Biochemist: The target is a PD-(D/E)XK endonuclease-like domain-containing protein from Caloramator australicus.

Target sequence: MLPKEWQTADSLMQLLKRHWVSDGYKNSKIEENFLKRAQNMLLNYCSERRDMGNIILCEEFLKQDINKNLILLGKIDKLYLNENGILEVLDYKAGYTALSKEEFENNIQLPIYALLTKYRFNKLPKVISYYYLVPNQKISIELTKTILENGIYNLKKVINEILSEKDFPYNSSNNCKNSCEYYNLCEAFNVKAN

Starting minibinder sequence: MRYAKFEILPDRDEDEPRRVRFYFFDEEGRLAEVANVVLPPDVRVSDLTPEDFEEMARELAAGRRPRGVRDVRAYEVEA

Structural biologist: Every structure and binding effect here is a computed prediction, not an experimental finding.

Biochemist: In the model, does the binder swap Y75Q tighten or loosen the complex?

Structural biologist: It loosens the modelled complex greatly. Tyr75, on the binder's fourth strand, lies against target Asn54 and Ile55 and hydrogen-bonds to the Ile55 backbone. Glutamine leaves no reliable pose, perhaps for want of the ring's broad surface. The starting design stays the reference.

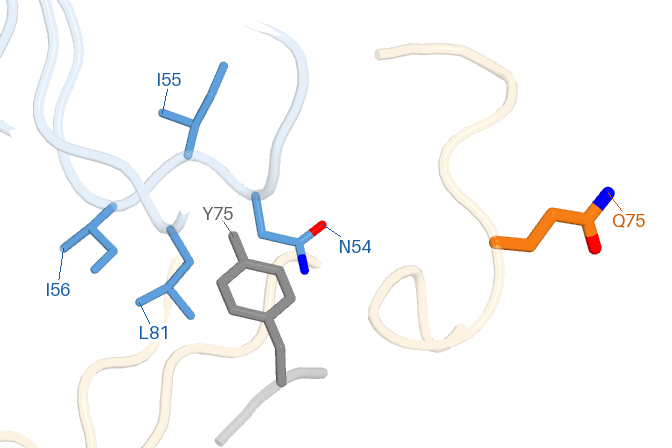
Y75Q overlaid on the earlier pose near target Asn54, Ile55 and Leu81, with the old side chain gray, the new orange and target residues blue. In every panel, a dashed line is a polar contact in that particular model; some don't hold up in repeat predictions, and the text doesn't count them.

Biochemist: Are E7D, Y75Q, E76R and A79D together likely to make the binder stickier?

Structural biologist: Yes, likely stickier, and this becomes the reference. The pose shifts: Gln75 meets target Asn54 and Leu81 and hydrogen-bonds to the Asn82 backbone. Asp7 and Asp79 form salt bridges with target Arg120 and Lys123, respectively, while Arg76 only grazes the surface. Glutamine's value evidently depends on its company, though no single swap can take the credit.

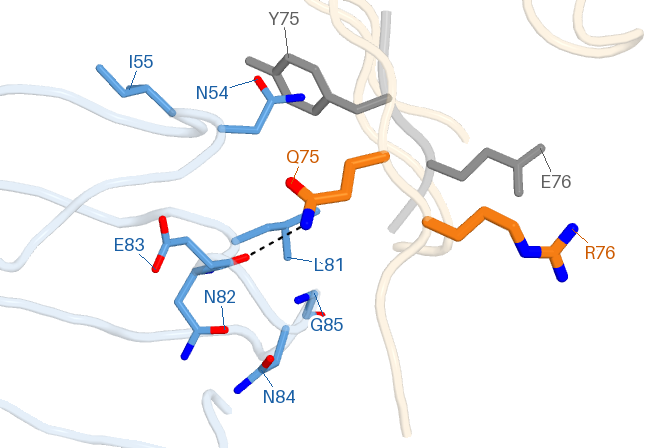
Y75Q and E76R near target Asn54, Leu81 and Asn82.

Biochemist: Would a mutant with Y23H, Q75F and D79A be a stronger or weaker candidate?

Structural biologist: Much weaker, it seems, with no dependable pose. The swaps remove Tyr23, which covers target Ile56 and Phe121, along with Gln75's hydrogen-bonding amide and Asp79's charge. Any of these losses could matter.

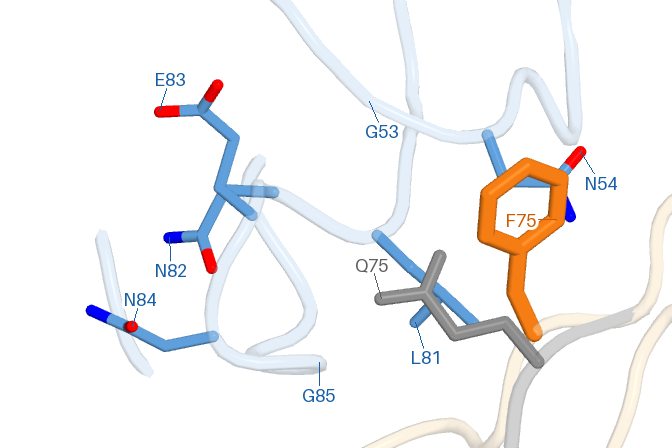
Q75F overlaid on the earlier pose near target Asn54, Leu81 and Asn82.

Biochemist: Do R12I, R21M, V34I and Q75H tighten or loosen the modelled complex?

Structural biologist: They loosen it sharply in the prediction. In the reference, Arg21 hydrogen-bonds to the target backbone at Ile55 and Ile56, which methionine's side chain cannot do. The binder relocates, with Ile12 on target Asn69 and Leu70, and Ile34 and His75 on target Ile162.

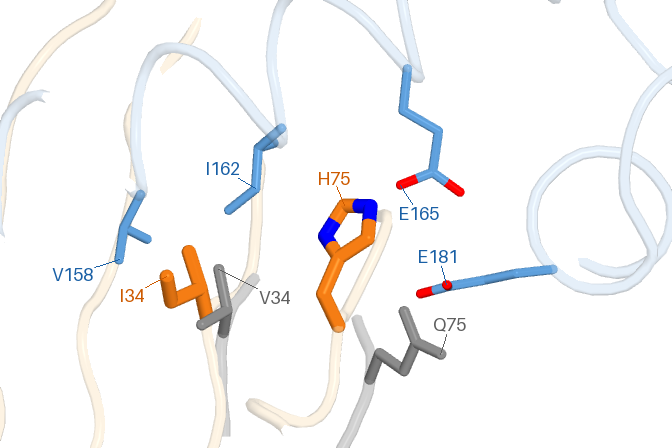
Q75H and V34I near target Val158 and Ile162, with the old binder overlaid on the new pose.

Biochemist: Is R30S likely to make the binder stickier?

Structural biologist: Yes, likely stickier. Arg30, in a binder loop, merely rests against target Asn122. Serine keeps that contact and hydrogen-bonds to both its backbone and side chain, so a short hydroxyl group appears well suited here. This is the new reference.

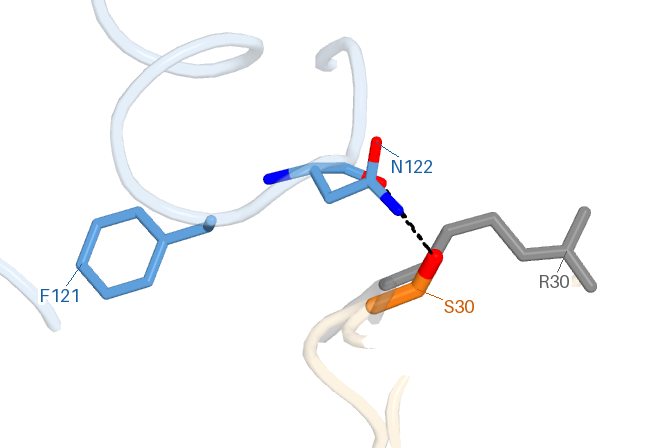
R30S beside target Phe121 and Asn122.

Biochemist: Would D7F, F25L, A74L and D79E make a stronger or weaker candidate?

Structural biologist: Far weaker, it seems, and no convincing pose emerges. Asp7, Ala74 and Asp79 only brush the target in the current reference, whereas Phe25 sits against target Phe121. Losing that aromatic pairing is a plausible cause, though not isolated here.

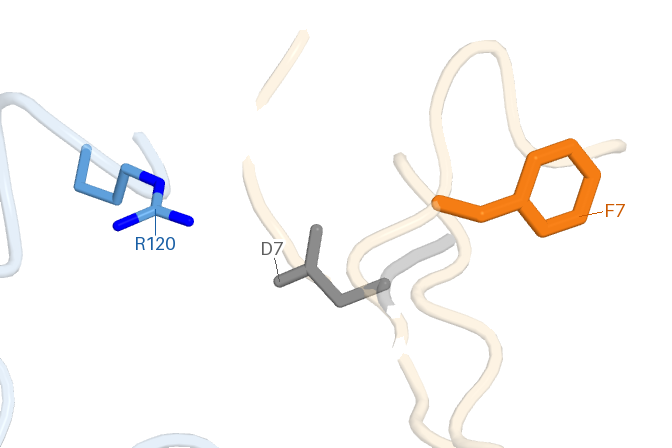
D7F overlaid on the earlier pose near target Arg120.

Biochemist: What do R21E, S30T, A74L and V77A do to the modelled complex?

Structural biologist: They loosen it greatly, and the computed pose changes. Glu21 pairs with target Arg120 in place of Arg21's backbone bonds. Thr30 loses hold of target Asn122, Ala77 lacks valine's contacts with target Leu81 and Lys123, and Leu74 finds no steady partner.

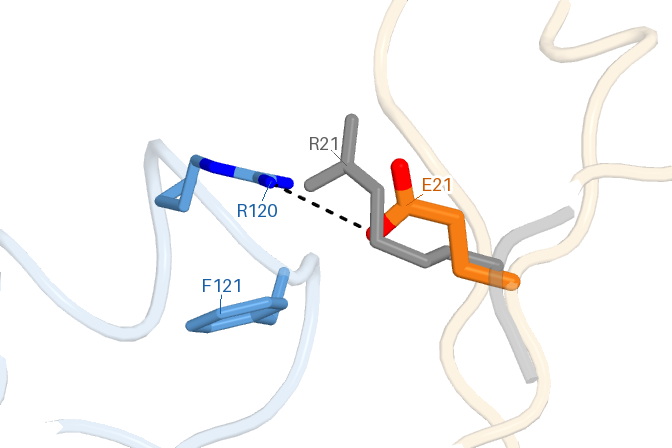
R21E near target Arg120 and Phe121, with the old binder overlaid on the new pose.

Biochemist: Are S30G, P50D and E78A likely to make it stickier?

Structural biologist: No, likely about unchanged, so the reference stays. Gly30 gives up serine's bonds to target Asn122. Ala78 keeps the backbone bond to target Gly85 and adds contact with Ile86, while Asp50, in the binder's helix, has no steady contact. Losses and gains may cancel.

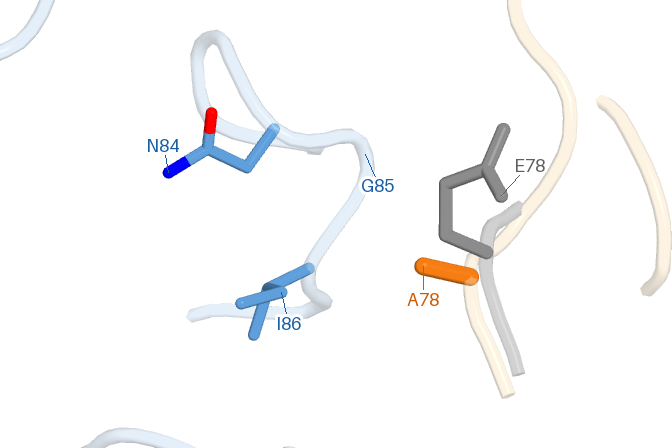
E78A beside target Asn84, Gly85 and Ile86.

Biochemist: Would the D13P mutant be stronger or weaker?

Structural biologist: Neither; it seems equivalent and is not kept. This loop position has no lasting target contact with either residue, which may explain the tolerance.

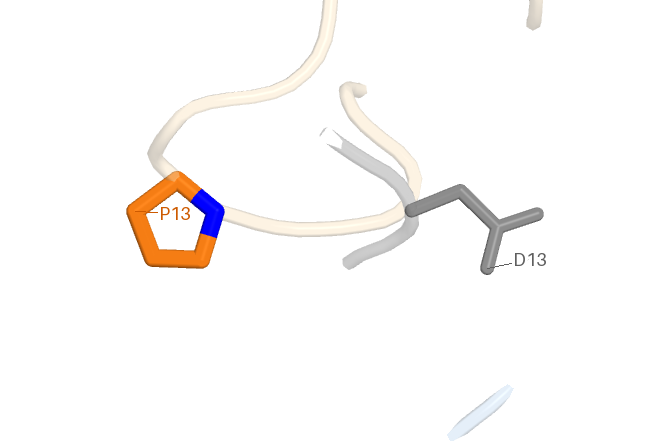
D13P, with the old binder overlaid on the new pose and no target residue close enough to draw.

Biochemist: In the model, does R21L tighten or loosen the complex?

Structural biologist: It loosens the modelled complex. Leucine, on the binder's second strand, still touches target Ile56 but cannot replace arginine's hydrogen bonds to the Ile55 and Ile56 backbone. Binder Tyr23 also loses its bond to target Ile56. Hydrophobic contact alone appears insufficient here.

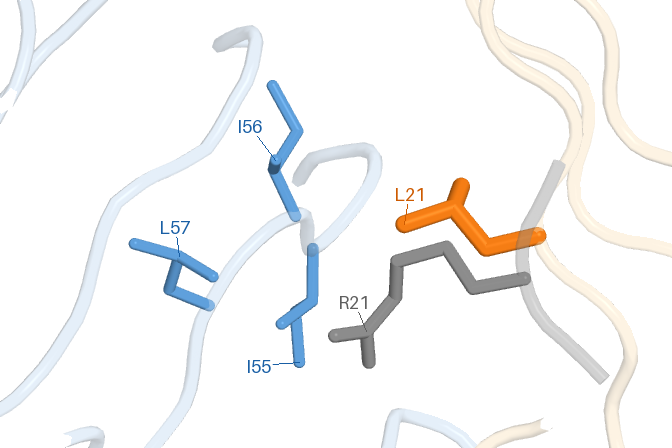
R21L beside target Ile55, Ile56 and Leu57.

Biochemist: Are P40D, P50D and E78A likely to make the binder stickier?

Structural biologist: Yes, likely stickier, and all three enter the reference. Ala78 retains the backbone bond to target Gly85, which binder Gln75 now touches too. Neither aspartate makes steady contact, so the contacts hardly explain the gain. Compared with the S30G combination, this mutant both keeps Ser30 and adds Asp40, and either could matter.

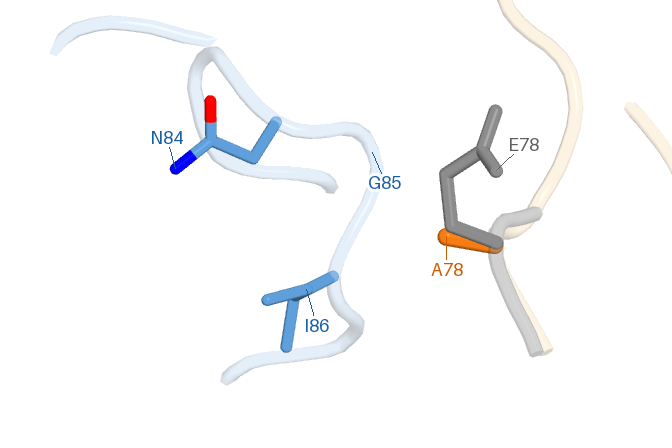
E78A near target Asn84, Gly85 and Ile86.

Biochemist: Would Y23N, V34Q, N36R and A78E give a stronger or weaker candidate?

Structural biologist: Much weaker, it seems. Asn23 loses tyrosine's hold on target Ile56 and scarcely reaches Phe121. Gln34 and Arg36 bond to the Ile56 backbone, but Val34's contact with target Leu81 and Asn36's bonds to target Asn54 and Ile55 disappear. In the shifted pose, Glu78 leaves target Gly85 for Lys123, and binder Arg21 loses its backbone bonds.

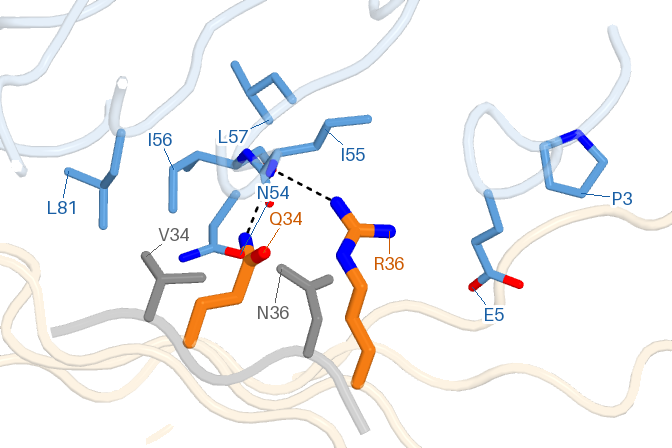
V34Q and N36R near target Asn54, Ile55, Ile56 and Leu81.

Biochemist: Do D13P, D71E and A74S tighten or loosen the modelled complex?

Structural biologist: Neither; the prediction is about the same, and the reference stands. Pro13 removes a salt bridge that Asp13 now makes with target Arg18, suggesting that it is dispensable. Position 71 still lacks steady contact, and Ser74, like alanine, just skims target Asn54.

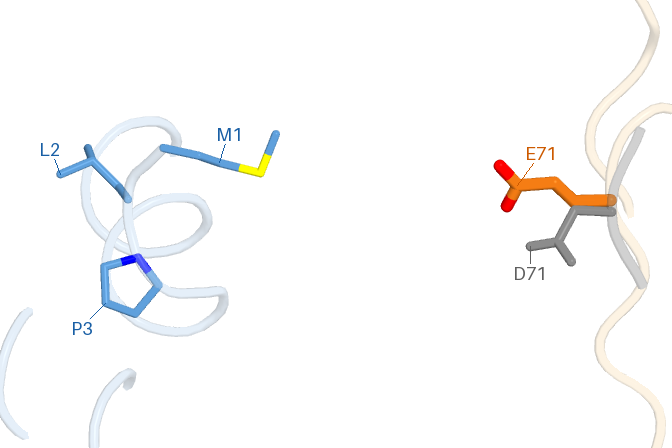
D71E near target Met1, Leu2 and Pro3.

Biochemist: Are R21Y, Y23W, A74P and D79G likely to make it stickier?

Structural biologist: No, likely less sticky. Trp23 keeps tyrosine's contacts and adds target Leu57 and Arg120, but Tyr21 makes none of arginine's bonds to target Ile55 and Ile56. Pro74 and Gly79 change little locally. The loss at 21 may outweigh the larger ring at 23.

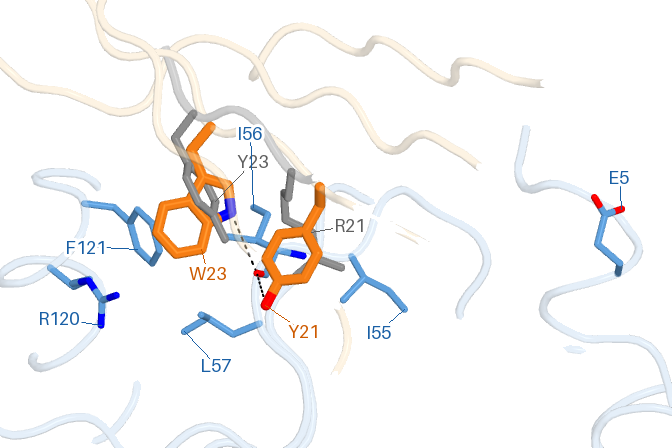
Y23W and R21Y near target Ile55, Ile56, Arg120 and Phe121.

Biochemist: Would a mutant with R21V, S30Q, L31M and R73Q be stronger or weaker?

Structural biologist: Weaker, it seems, with a shifted pose. Val21 hardly reaches target Ile55 and Ile56, and Gln30 trades target Asn122 for Lys123. Met31 still lies on target Ile56 and Phe121 but loses leucine's backbone bond to Phe121, while Gln73 loses the bond to target Asn54. The blame may be shared.

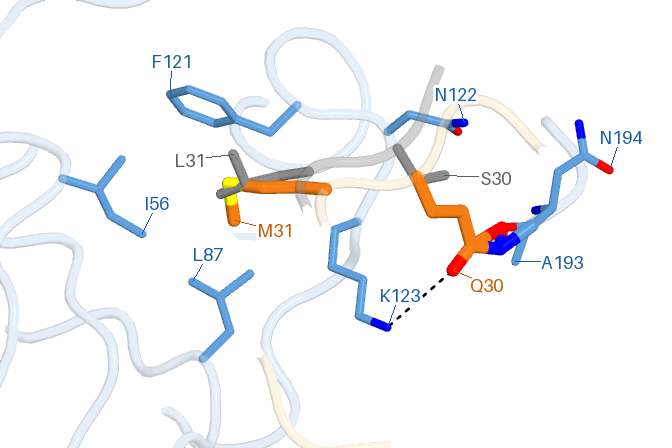
L31M and S30Q near target Ile56, Phe121, Asn122 and Lys123.

Biochemist: In the model, does F25L alone tighten or loosen the complex?

Structural biologist: It loosens the modelled complex greatly. Leucine fails to keep Phe25's contact with target Phe121, and binder Tyr23, on the same strand, stops resting on target Ile56. The ring's reach and flat face probably support the whole hydrophobic patch. This swap could also account for the earlier four-swap loss that includes it.

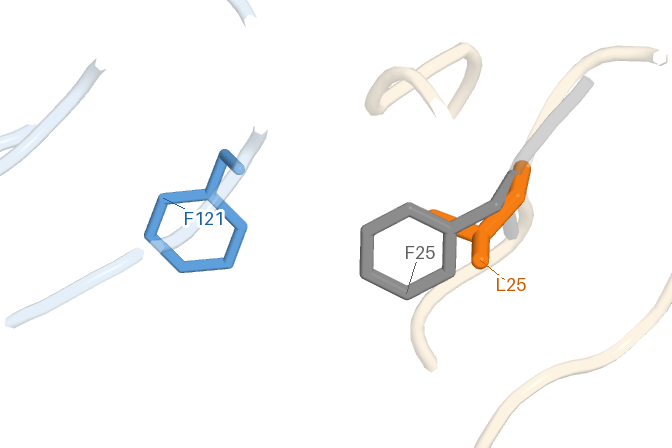
F25L beside target Phe121.

Biochemist: Are S30R, Q75Y, A78E and D79A likely to make the binder stickier?

Structural biologist: No, likely less sticky. These restore four starting residues, and the pose shifts. Arg30 lacks serine's bonds to target Asn122, and Tyr75 returns to target Ile55, leaving Leu81 and Asn82. Glu78 and Ala79 give up the backbone bonds to target Gly85 and Lys126, respectively.

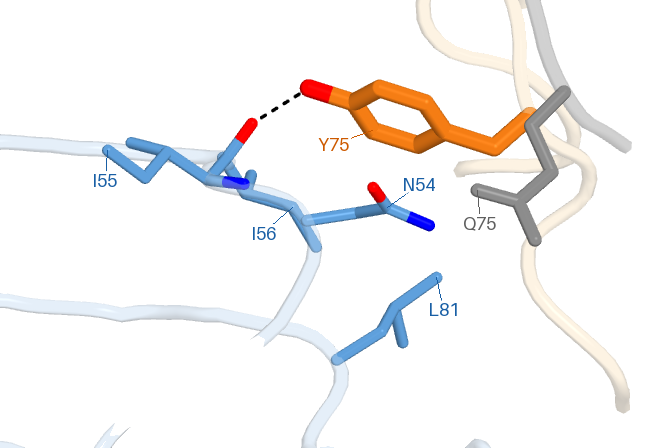
Q75Y near target Asn54, Ile55 and Leu81, with the old binder overlaid on the new pose.

Biochemist: Which design is best overall?

Structural biologist: The reference carrying E7D, R30S, P40D, P50D, Y75Q, E76R, E78A and A79D. It is predicted to bind far better than the start, with a confidently modelled interface.

Final sequence: MRYAKFDILPDRDEDEPRRVRFYFFDEEGSLAEVANVVLDPDVRVSDLTDEDFEEMARELAAGRRPRGVRDVRAQRVAD

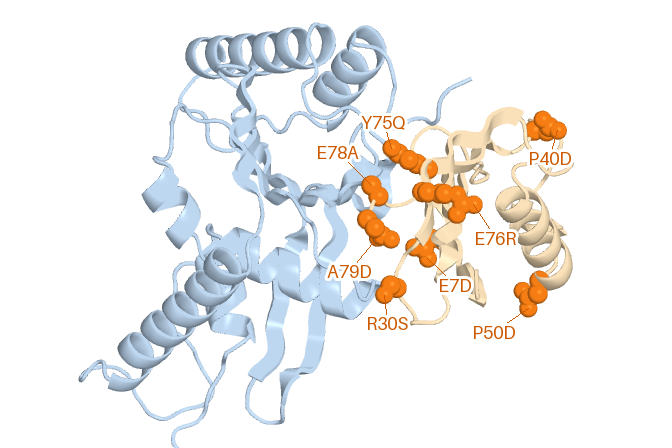
The final complex, with the target pale blue, the binder pale orange and side chains that differ from the start as orange spheres.

Biochemist: What does this target want from a binder?

Structural biologist: The predictions favor hydrophobic cover over target Ile56 and Phe121, supplied by the binder's aromatic Tyr23 and Phe25 together with Leu31 and Val34. Around that patch they favor hydrogen bonding: Arg21 to the target's Ile55 and Ile56 backbone, Asn36 to target Asn54 and Ile55, and a small Ser30 to target Asn122.

At the binder's tail, they favor Gln75 by target Leu81 and Asn82, though only alongside other swaps, with Val77 against target Leu81 and Lys123 and the backbones of Ala78 and Asp79 bonding to target Gly85 and Lys126. Position 13 appears tolerant.

They argue against shrinking the ring at 25, and probably at 23, or replacing Arg21 with a hydrophobic side chain. New contacts that come with losing these anchors are predicted to be a poor trade.